# Designing a helical minibinder for a Streptococcus suis Bsp-like repeat

A binder at this site has to cover aromatic and aliphatic side chains on a set of strands while accommodating the charged, polar loops beside them. The target was the GBS Bsp-like repeat-containing protein of Streptococcus suis, and the binder had 78 residues and two helices. All structures here were computed, and every verdict on binding is a prediction from the modelled interface, not a measurement.

Target sequence: MLEQDGSLSGIGATSAVLPELKASGKVSAVNVNQGAGSFEVKISDIVAPKGIAKVLVPTWTESGGQDDIVWHEASRQSDGSYLARISKNQHKNELGKYISHVYLLEQDGSLSGIGATSAVLPELKASGKVS

Starting binder: SSAAERIAANRRNLAELRQIRAALQRRYEEVRRRRREARRAGSPEERALEREVREVERNLRMSDEYIRIQERQLARAA

Predicted complex (target, then binder):
């Protein structure tokens, strides 16, 4: 019942099954800047067993039925996190709730959805505050 | 199982990617219609609409690329 080969596998044996790491990360909206009309999507604690190729952040406003979808690409930071800057001028200058989903493209061509976040770019009033 | 969970997640991702693509397609058709109307009317709006058409085309190409990738992943899991 045995096979011979150059394999490291055991005989009639089971191969050890290690837990499969899956692509993941923590997704959050940070640095809301009301004056600039922008925020950032941060992706941190990334697990990418096959290596990171791209971090993609399709984003739209809640109003208008996704009529302003834009695919943003996040940029790697020195600490290994990724940031995508989302500005209202990329989204028809809409105010209100922005919804971002995050996809991780790995080096082997694998694409995984790893999370979602949202932020509000509020209407400014006479006394509005900005970060 | 873990494999079944990954397949289900990939199917949900594909459904979302297709929804995004469909929304972009509707926007594309609308912006192109508005550009034709602006051109017929000699409206200065035509230049802004031309830029918007190019932007939507770029986003459609990106959506199509990621849909194909996800479809390939699901086919490999089958």
């Amino acid at each position: 019942m045995l096979e011979q080969d150059g394999s490291l596998s055991g005989i009639g044996a089971t191969s050890a099954v290690l837990p499969e790491l899956k692509a993941s990360g923590k997704v959050s909206a940070v640095n809301v800047n009301q004056g600039a009309g922008s925020f950032e999507v941060k992706i941190s604690d990334i697990v990418a067993p096959k290596g990171i190729a791209k971090v993609l952040v399709p984003t739209w406003t809640e109003s208008g039925g996704q009529d302003d979808i834009v695919w943003h690409e996040a940029s790697r930071q020195s600490d290994g996190s990724y940031l995508a800057r989302i500005s209202k001028n990329q989204h028809k200058n809409e105010l209100g709730k922005y919804i971002s989903h995050v996809y991780l493209l790995e080096q082997d061509g694998s694409l995984s959805g790893i999370g979602a976040t949202s932020a509000v770019l509020p209407e400014l009033k006479a006394s509005g505050k900005v970060s | 199982s873990s494999a079944a969970e990954r397949i289900a997640a990939n199917r949900r991702n594909l459904a979302e990617l297709r929804q995004i693509r469909a929304a972009l397609q509707r926007r594309y058709e609308e912006v192109r219609r508005r550009r034709r109307e602006a051109r017929r009317a000699g409206s200065p709006e035509e230049r802004a609409l031309e830029r918007e058409v190019r932007e939507v085309e770029r986003n459609l190409r990106m959506s199509d690329e990621y849909i194909r990738i996800q479809e390939r992943q699901l086919a490999r899991a089958a």

Each design was made from the running best and compared with it. Target residues are marked as such, and all others belong to the binder.

## The helix faces near target Ile69 and Trp71

The first design combined Ile20Val and Glu52Ala, and computed binding fell sharply. Ile20 had rested against target Pro58 and Ile69, while Glu52 had formed a salt bridge with target Lys92. No reliable arrangement of the complex emerged, so the loss of nonpolar bulk could not be separated from the loss of charge.

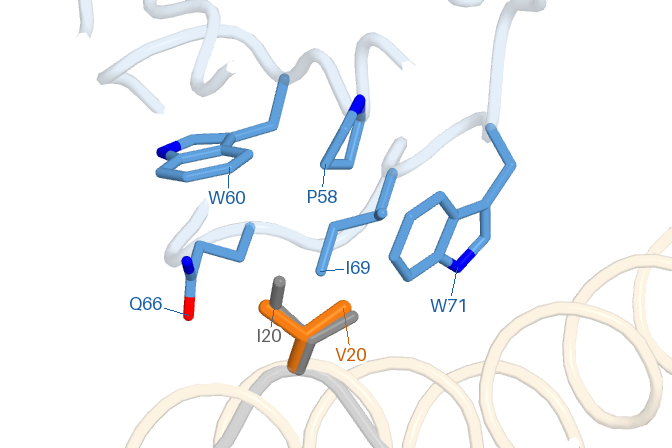
Ile20Val, overlaid on the earlier pose near target Pro58 and Ile69, with the old side chain gray, the new one orange and target residues blue. These views use one predicted model apiece and draw its polar contacts as dashes; some don't hold up in repeat predictions, and the text doesn't count them.

Leu17Val, Ala23Phe and Arg27Val together were predicted to be strongly deleterious. Leu17 had lain against target Trp71 and Tyr103, Ala23 had grazed the loop around target Gln66, and Arg27 had hydrogen-bonded to the backbone of target Asp67. The model could not place this binder with confidence. Shorter side chains may have left gaps, or phenylalanine may have crowded the loop.

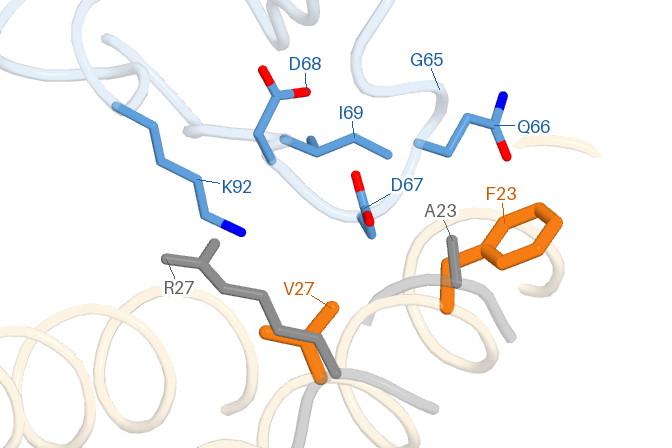
Arg27Val and Ala23Phe beside target Gln66, Asp67, Ile69 and Lys92.

Asn13Met with Leu17Trp was also expected to hurt badly. Both original residues had touched target Tyr103, and both replacements were larger. Crowding was a plausible cause, but there was no dependable structure to check.

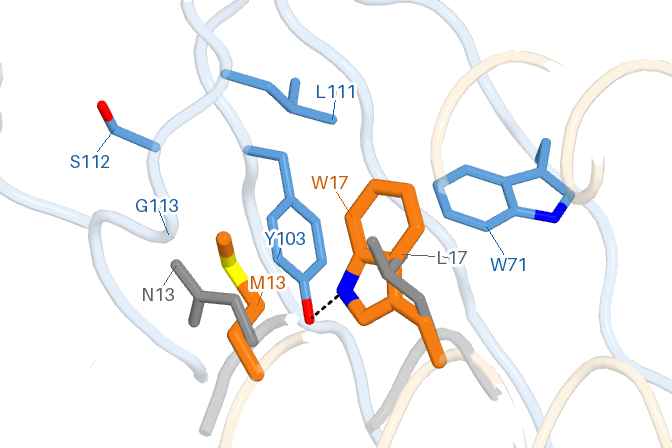
Leu17Trp and Asn13Met near target Trp71 and Tyr103.

With Leu24Met and Glu52Arg, computed binding went down. Methionine kept leucine's contact with target Ile69. Arg52, however, gave up the salt bridge to target Lys92 and only brushed target Asn89, and Arg27 lost its hydrogen bond. The charge reversal was a likely contributor, though it was not tested alone.

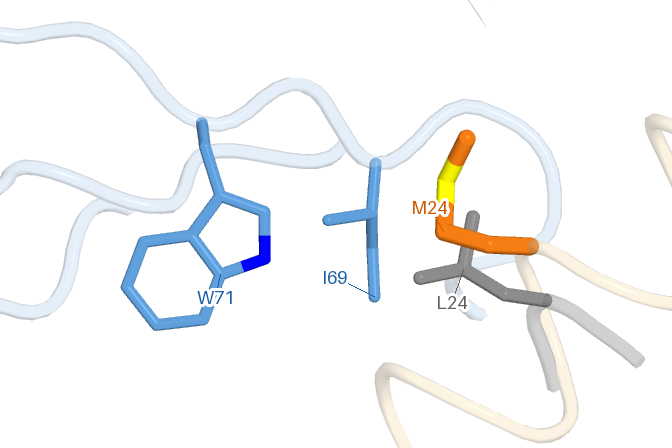
Leu24Met beside target Ile69 and Trp71.

Leu24Tyr alone was predicted to impair binding. Tyrosine touched target Ile69 and Trp71 and hydrogen-bonded to the backbone of both, and Glu16 and Ile20 gained contacts. But Arg27 came away from target Asp67, and Asn59 lost its hydrogen bond to the backbone of target Trp71. The larger ring apparently made its contacts at the expense of existing ones.

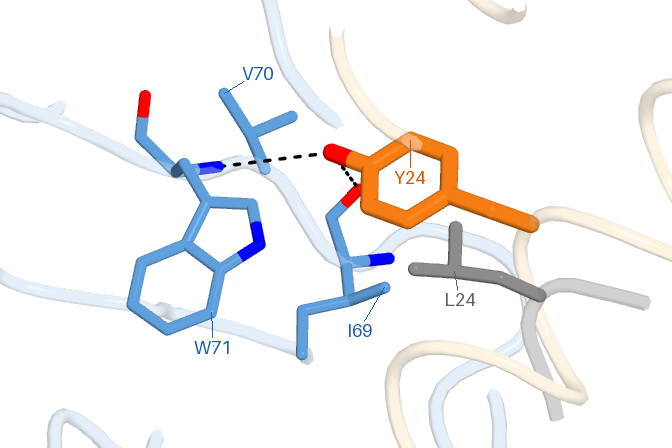
Leu24Tyr near target Ile69, Val70 and Trp71.

A design carrying Leu17Gly, Gln19Glu and Ser63Ala was far less likely to bind, by the model. Glycine removed the side chain that had met target Trp71 and Tyr103, and alanine removed the hydroxyl that had bonded to target Trp71. Gln19 had only skimmed target Gln66. The binder's position was unresolved, leaving each replacement's share unknown.

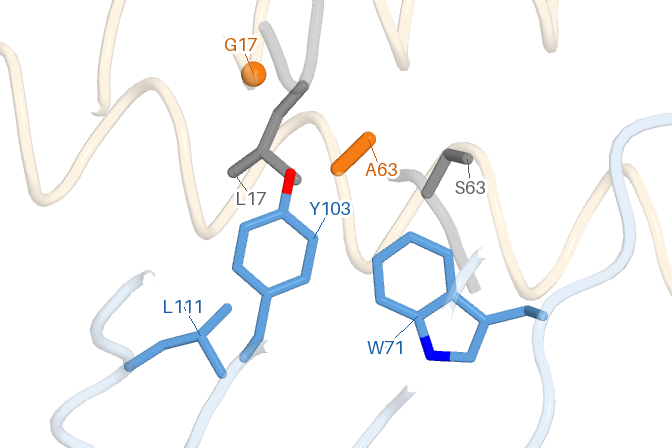
Leu17Gly and Ser63Ala around target Trp71 and Tyr103.

## The start of helix 1

Arg6Gln was predicted to be beneficial, and this design became the running best. Arginine had formed a salt bridge with target Glu20, whereas glutamine had no consistent partner on the target. The contacts did not explain the gain, but that ion pair was evidently dispensable.

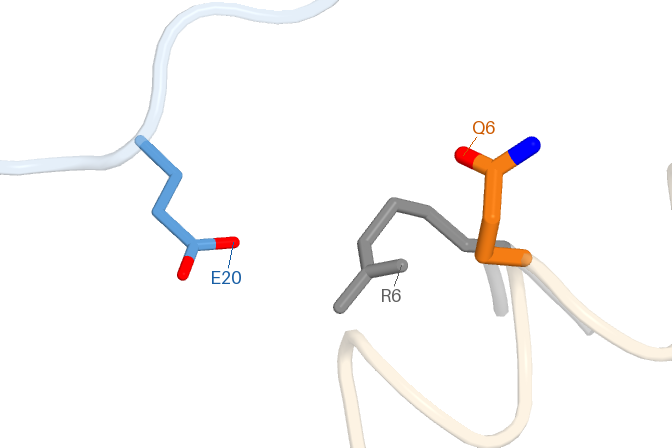
Arg6Gln and target Glu20.

## Around target His101 and Tyr103

Computed binding dropped steeply with Glu16Asp and Asn59Ser. Glu16 had hydrogen-bonded to target His101 and Tyr103, but the shorter aspartate merely touched the histidine. Ser59 scarcely reached target Trp71, losing asparagine's backbone hydrogen bond and its contact with target Val70. Both replacements seemed to pull polar groups out of range.

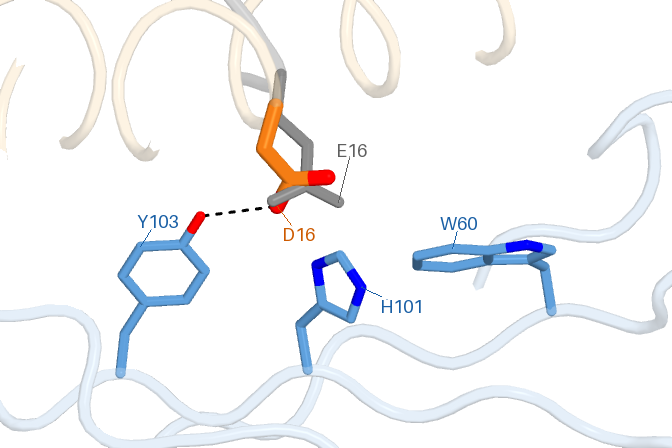
Glu16Asp near target Trp60, His101 and Tyr103.

Glu16Trp was expected to hurt. The indole spread across target Pro58, Trp60, His101 and Tyr103, but glutamate's hydrogen bonds disappeared and Ile20 lost contact with target Pro58. Covering more aromatic surface apparently did not repay those losses.

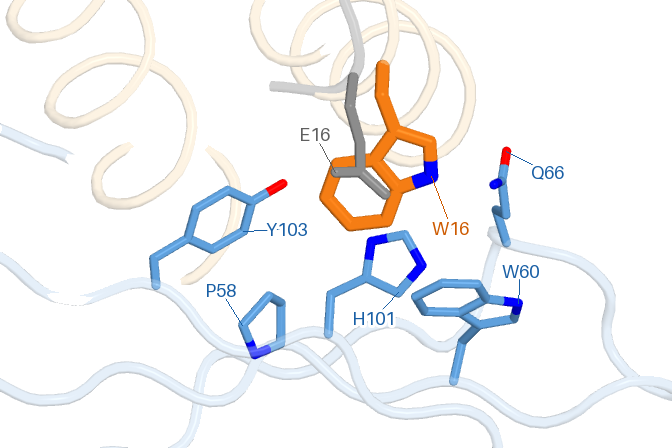
Glu16Trp among target Pro58, Trp60, His101 and Tyr103.

Pairing Glu16Asp with Ser63Gln was predicted to impair binding severely. It shortened the side chain bonded to target His101 and Tyr103 and lengthened the one bonded to target Trp71. Either could have spoiled the hydrogen-bond geometry, though the model offered no trustworthy complex.

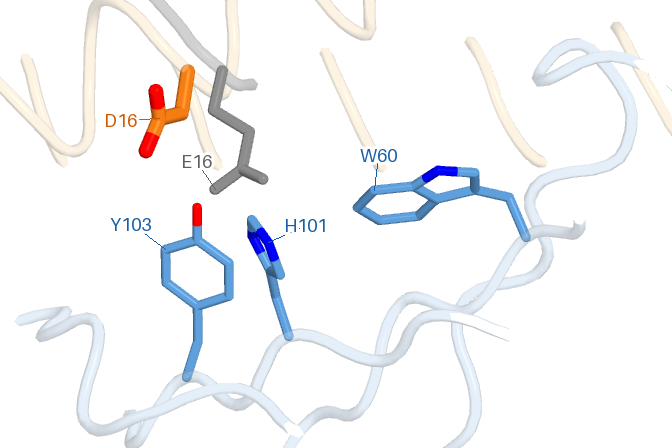
Glu16Asp beside target His101 and Tyr103.

Glu16Lys, Arg27His and Ser63Ala together sent computed binding far down. They altered the hydrogen-bonding partners of target His101 and Tyr103, of the target Asp67 backbone and of target Trp71, respectively. With the binder's placement uncertain, no single replacement could be blamed.

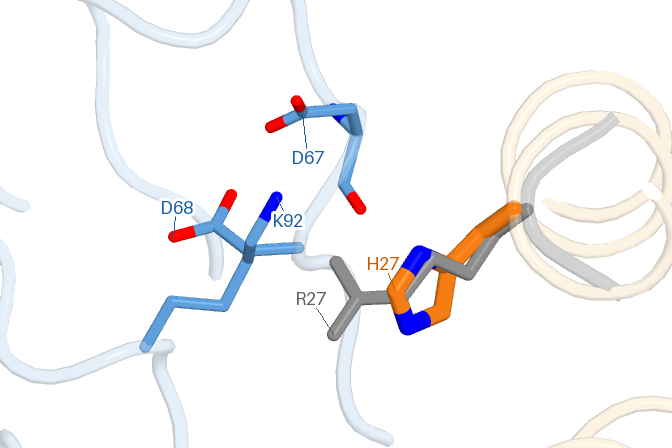
Arg27His, overlaid on the earlier pose beside target Asp67, Asp68 and Lys92.

The design with Glu16Ser and Gln73Ile was much less likely to bind, according to the model, which found no convincing fit. Gln73 had touched target Ser110 and hydrogen-bonded to the backbone of target Leu111, a bond that isoleucine's side chain cannot make. Serine was probably too short to take over from Glu16.

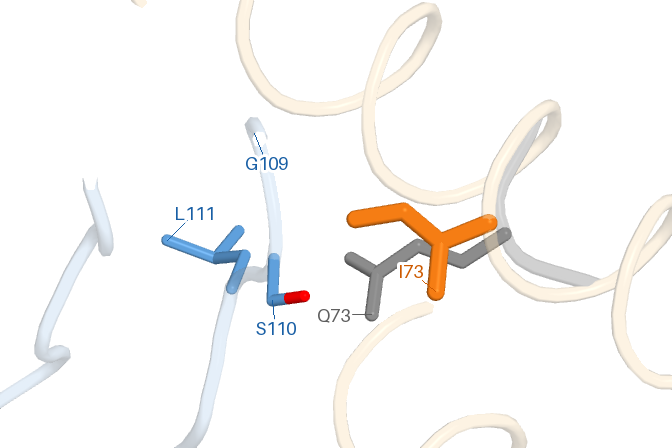
Gln73Ile, overlaid on the earlier pose near target Ser110 and Leu111.

## The patch from target Trp60 to Leu111

Leu17Gln with Tyr66Ser was predicted to be highly deleterious, and no settled complex was obtained. Leu17 had covered target Trp71 and Tyr103, and Tyr66 had covered target Leu56 and Trp71. Two polar replacements probably left this hydrophobic patch poorly matched.

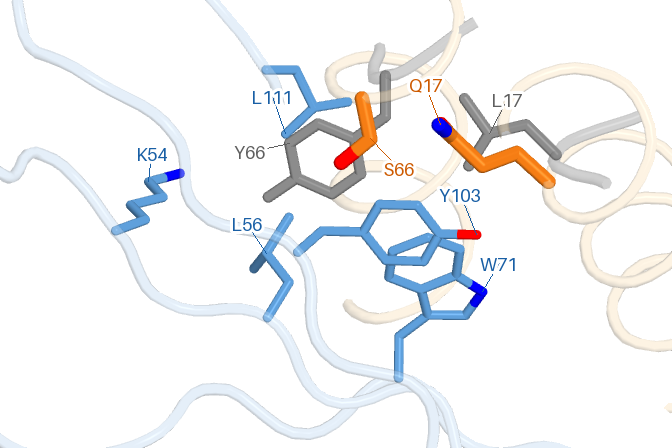
Tyr66Ser and Leu17Gln near target Leu56, Trp71 and Tyr103.

Glu16Gln, Ile20Lys and Asn59Asp were expected to hurt greatly as a set. Lysine brought a charge where isoleucine had met target Pro58, Ile69 and Trp71. Aspartate lacked asparagine's side-chain hydrogen-bond donor, and glutamine removed the charge beside target His101. These remained possible causes only, since the docking was unreliable.

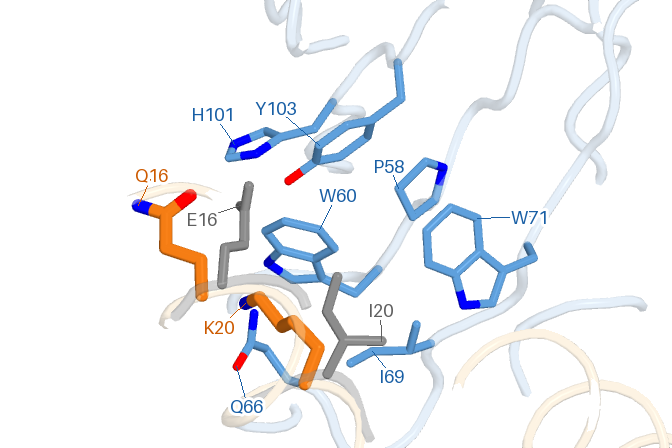
Ile20Lys and Glu16Gln, overlaid on the earlier pose near target Ile69, Trp71 and His101.

Asn13Gly, Glu16Lys and Tyr66Val were together predicted to improve binding, and all three were carried forward. The binder settled into a different position. Gly13 gave up asparagine's contact with target Tyr103, and Lys16 lay against target Trp60 in place of glutamate's hydrogen bonds. Val66 left target Leu56 but touched target Trp71, Tyr103 and Leu111.

Elsewhere, Ala23 moved from target Gln66 to Asp67, and the binder's Ile69 reached target Leu111. Ile20 parted from target Pro58, and Gln73 from target Ser110. Smaller residues at 13 and 66 may have let the helices reseat. Glu16Lys had also appeared in a design with much weaker predicted binding, so the credit belonged to the combination.

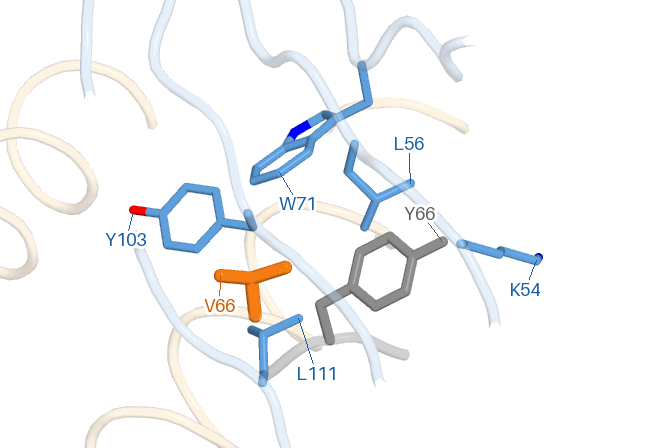
Tyr66Val near target Leu56, Trp71, Tyr103 and Leu111.

Computed binding went up with Met62Glu and Gln70Leu, giving a new running best. Glu62 touched target Trp71 as methionine had. Leu70 kept glutamine's contact with target Tyr103 and added target Leu111, although Val66 lost touch with that tyrosine. Asn10 gained hydrogen bonds to the backbone of target Leu111 and Gly113, and Lys16 reached target His101. Leucine plausibly suited this nonpolar surface better, but neither replacement was tested alone.

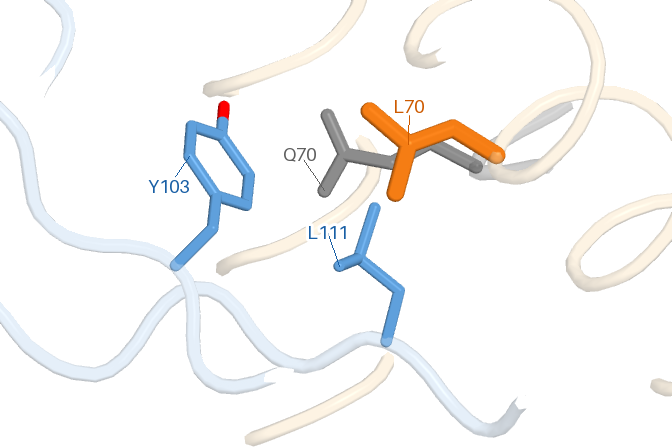
Gln70Leu beside target Tyr103 and Leu111.

## The rim of target Trp71 and the Gln66 loop

Leu17Ile, Gln19Asn and Ala23Pro were predicted to be very damaging together. The binder moved, and Ile17 only grazed target Leu56 where leucine had met target Trp71 and Tyr103. Pro23 lost alanine's contact with target Asp67, while position 19 had no lasting partner before or after. Lys16 lost a hydrogen bond to target Gln66, and Ser63 and Leu70 also lost contacts. Proline and the beta-branched isoleucine may both have disturbed helix 1.

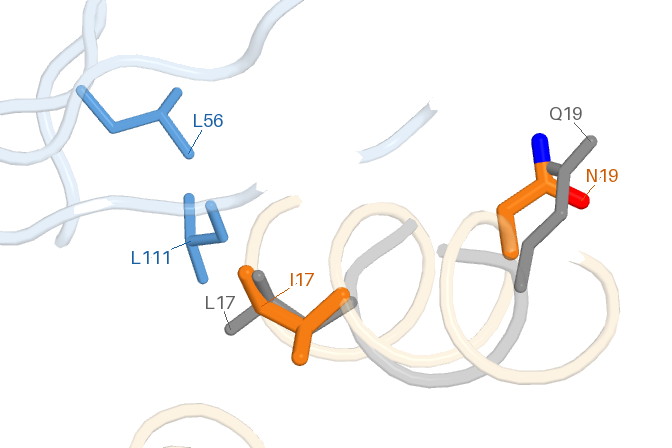
Leu17Ile and Gln19Asn with target Leu56 and Leu111, the old binder overlaid on the new pose.

Asn59Tyr alone made binding far less likely in the model. Asparagine had sat against target Trp71 and hydrogen-bonded to its backbone. The variant could not be positioned reliably, suggesting that a bulky ring was no substitute for that compact amide.

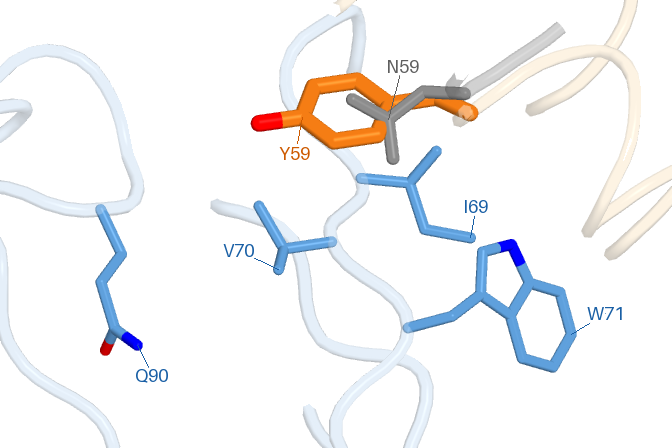
Asn59Tyr near target Val70, Trp71 and Gln90.

Gly13His with Ile20Glu lowered computed binding greatly. Histidine pressed against target Tyr103, which glycine had hardly reached. Glu20 kept isoleucine's contact with target Ile69 but lost target Trp60 and Gln66. The binder was displaced, and the hydrogen bonds from Asn10 and Lys16 disappeared. Added bulk at 13 and charge at 20 were both plausible causes.

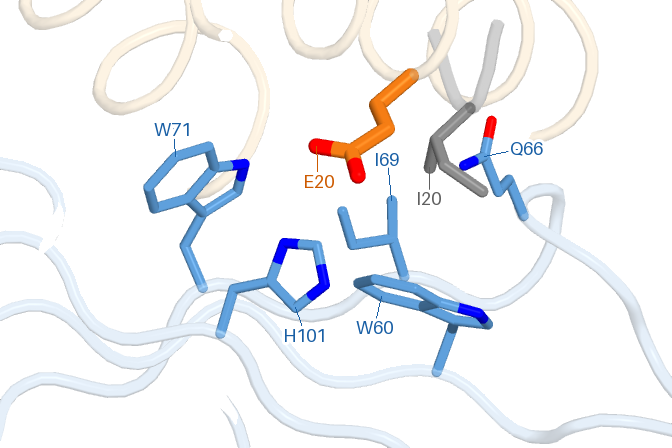
Ile20Glu near target Trp60, Gln66 and Ile69.

## The assembled interface

The best design overall carried Arg6Gln, Asn13Gly, Glu16Lys, Met62Glu, Tyr66Val and Gln70Leu. Its predicted binding was far better than that of the start, and its interface was modelled with confidence. In this complex, Gln6 touched target Ser112 and hydrogen-bonded to the backbone of target Gly113.

Final binder: SSAAEQIAANRRGLAKLRQIRAALQRRYEEVRRRRREARRAGSPEERALEREVREVERNLRESDEVIRILERQLARAA

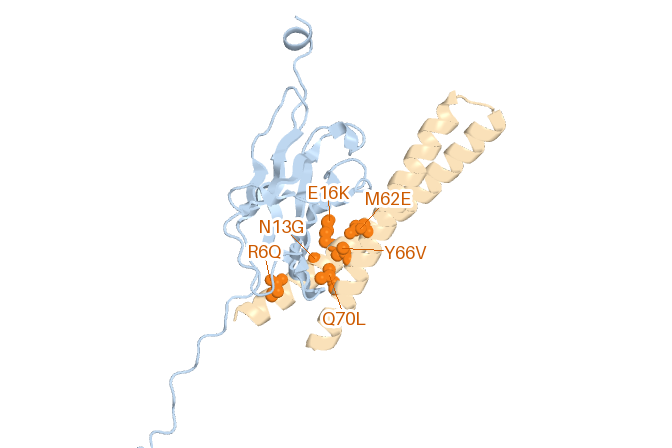
The whole final complex, with the target pale blue, the binder pale orange and side chains that differ from the start as orange spheres.

## What this target wants

The predictions favored medium-sized aliphatic side chains over target Trp60, Ile69, Trp71, Tyr103 and Leu111, supplied by the binder's Leu17, Ile20, Leu24, Val66, Ile69 and Leu70. Every design that changed Leu17 or Ile20 was predicted to bind far more weakly, though each carried other replacements too.

Around that core, the favored design used polar side chains to engage the target's backbone: Asn59 at target Trp71, Arg27 at target Asp67, and Gln6, Asn10 and Gln73 along target Leu111 to Gly113. Ser63 also hydrogen-bonded to target Trp71. Gly13, Lys16 and Val66 were favored as a set and are best kept together.

The predictions argued most directly against large aromatic replacements at 16, 24 and 59, each tested alone. Charge at 20, proline at 23 and loss of the acid at 52 were also disfavored, though only within combinations.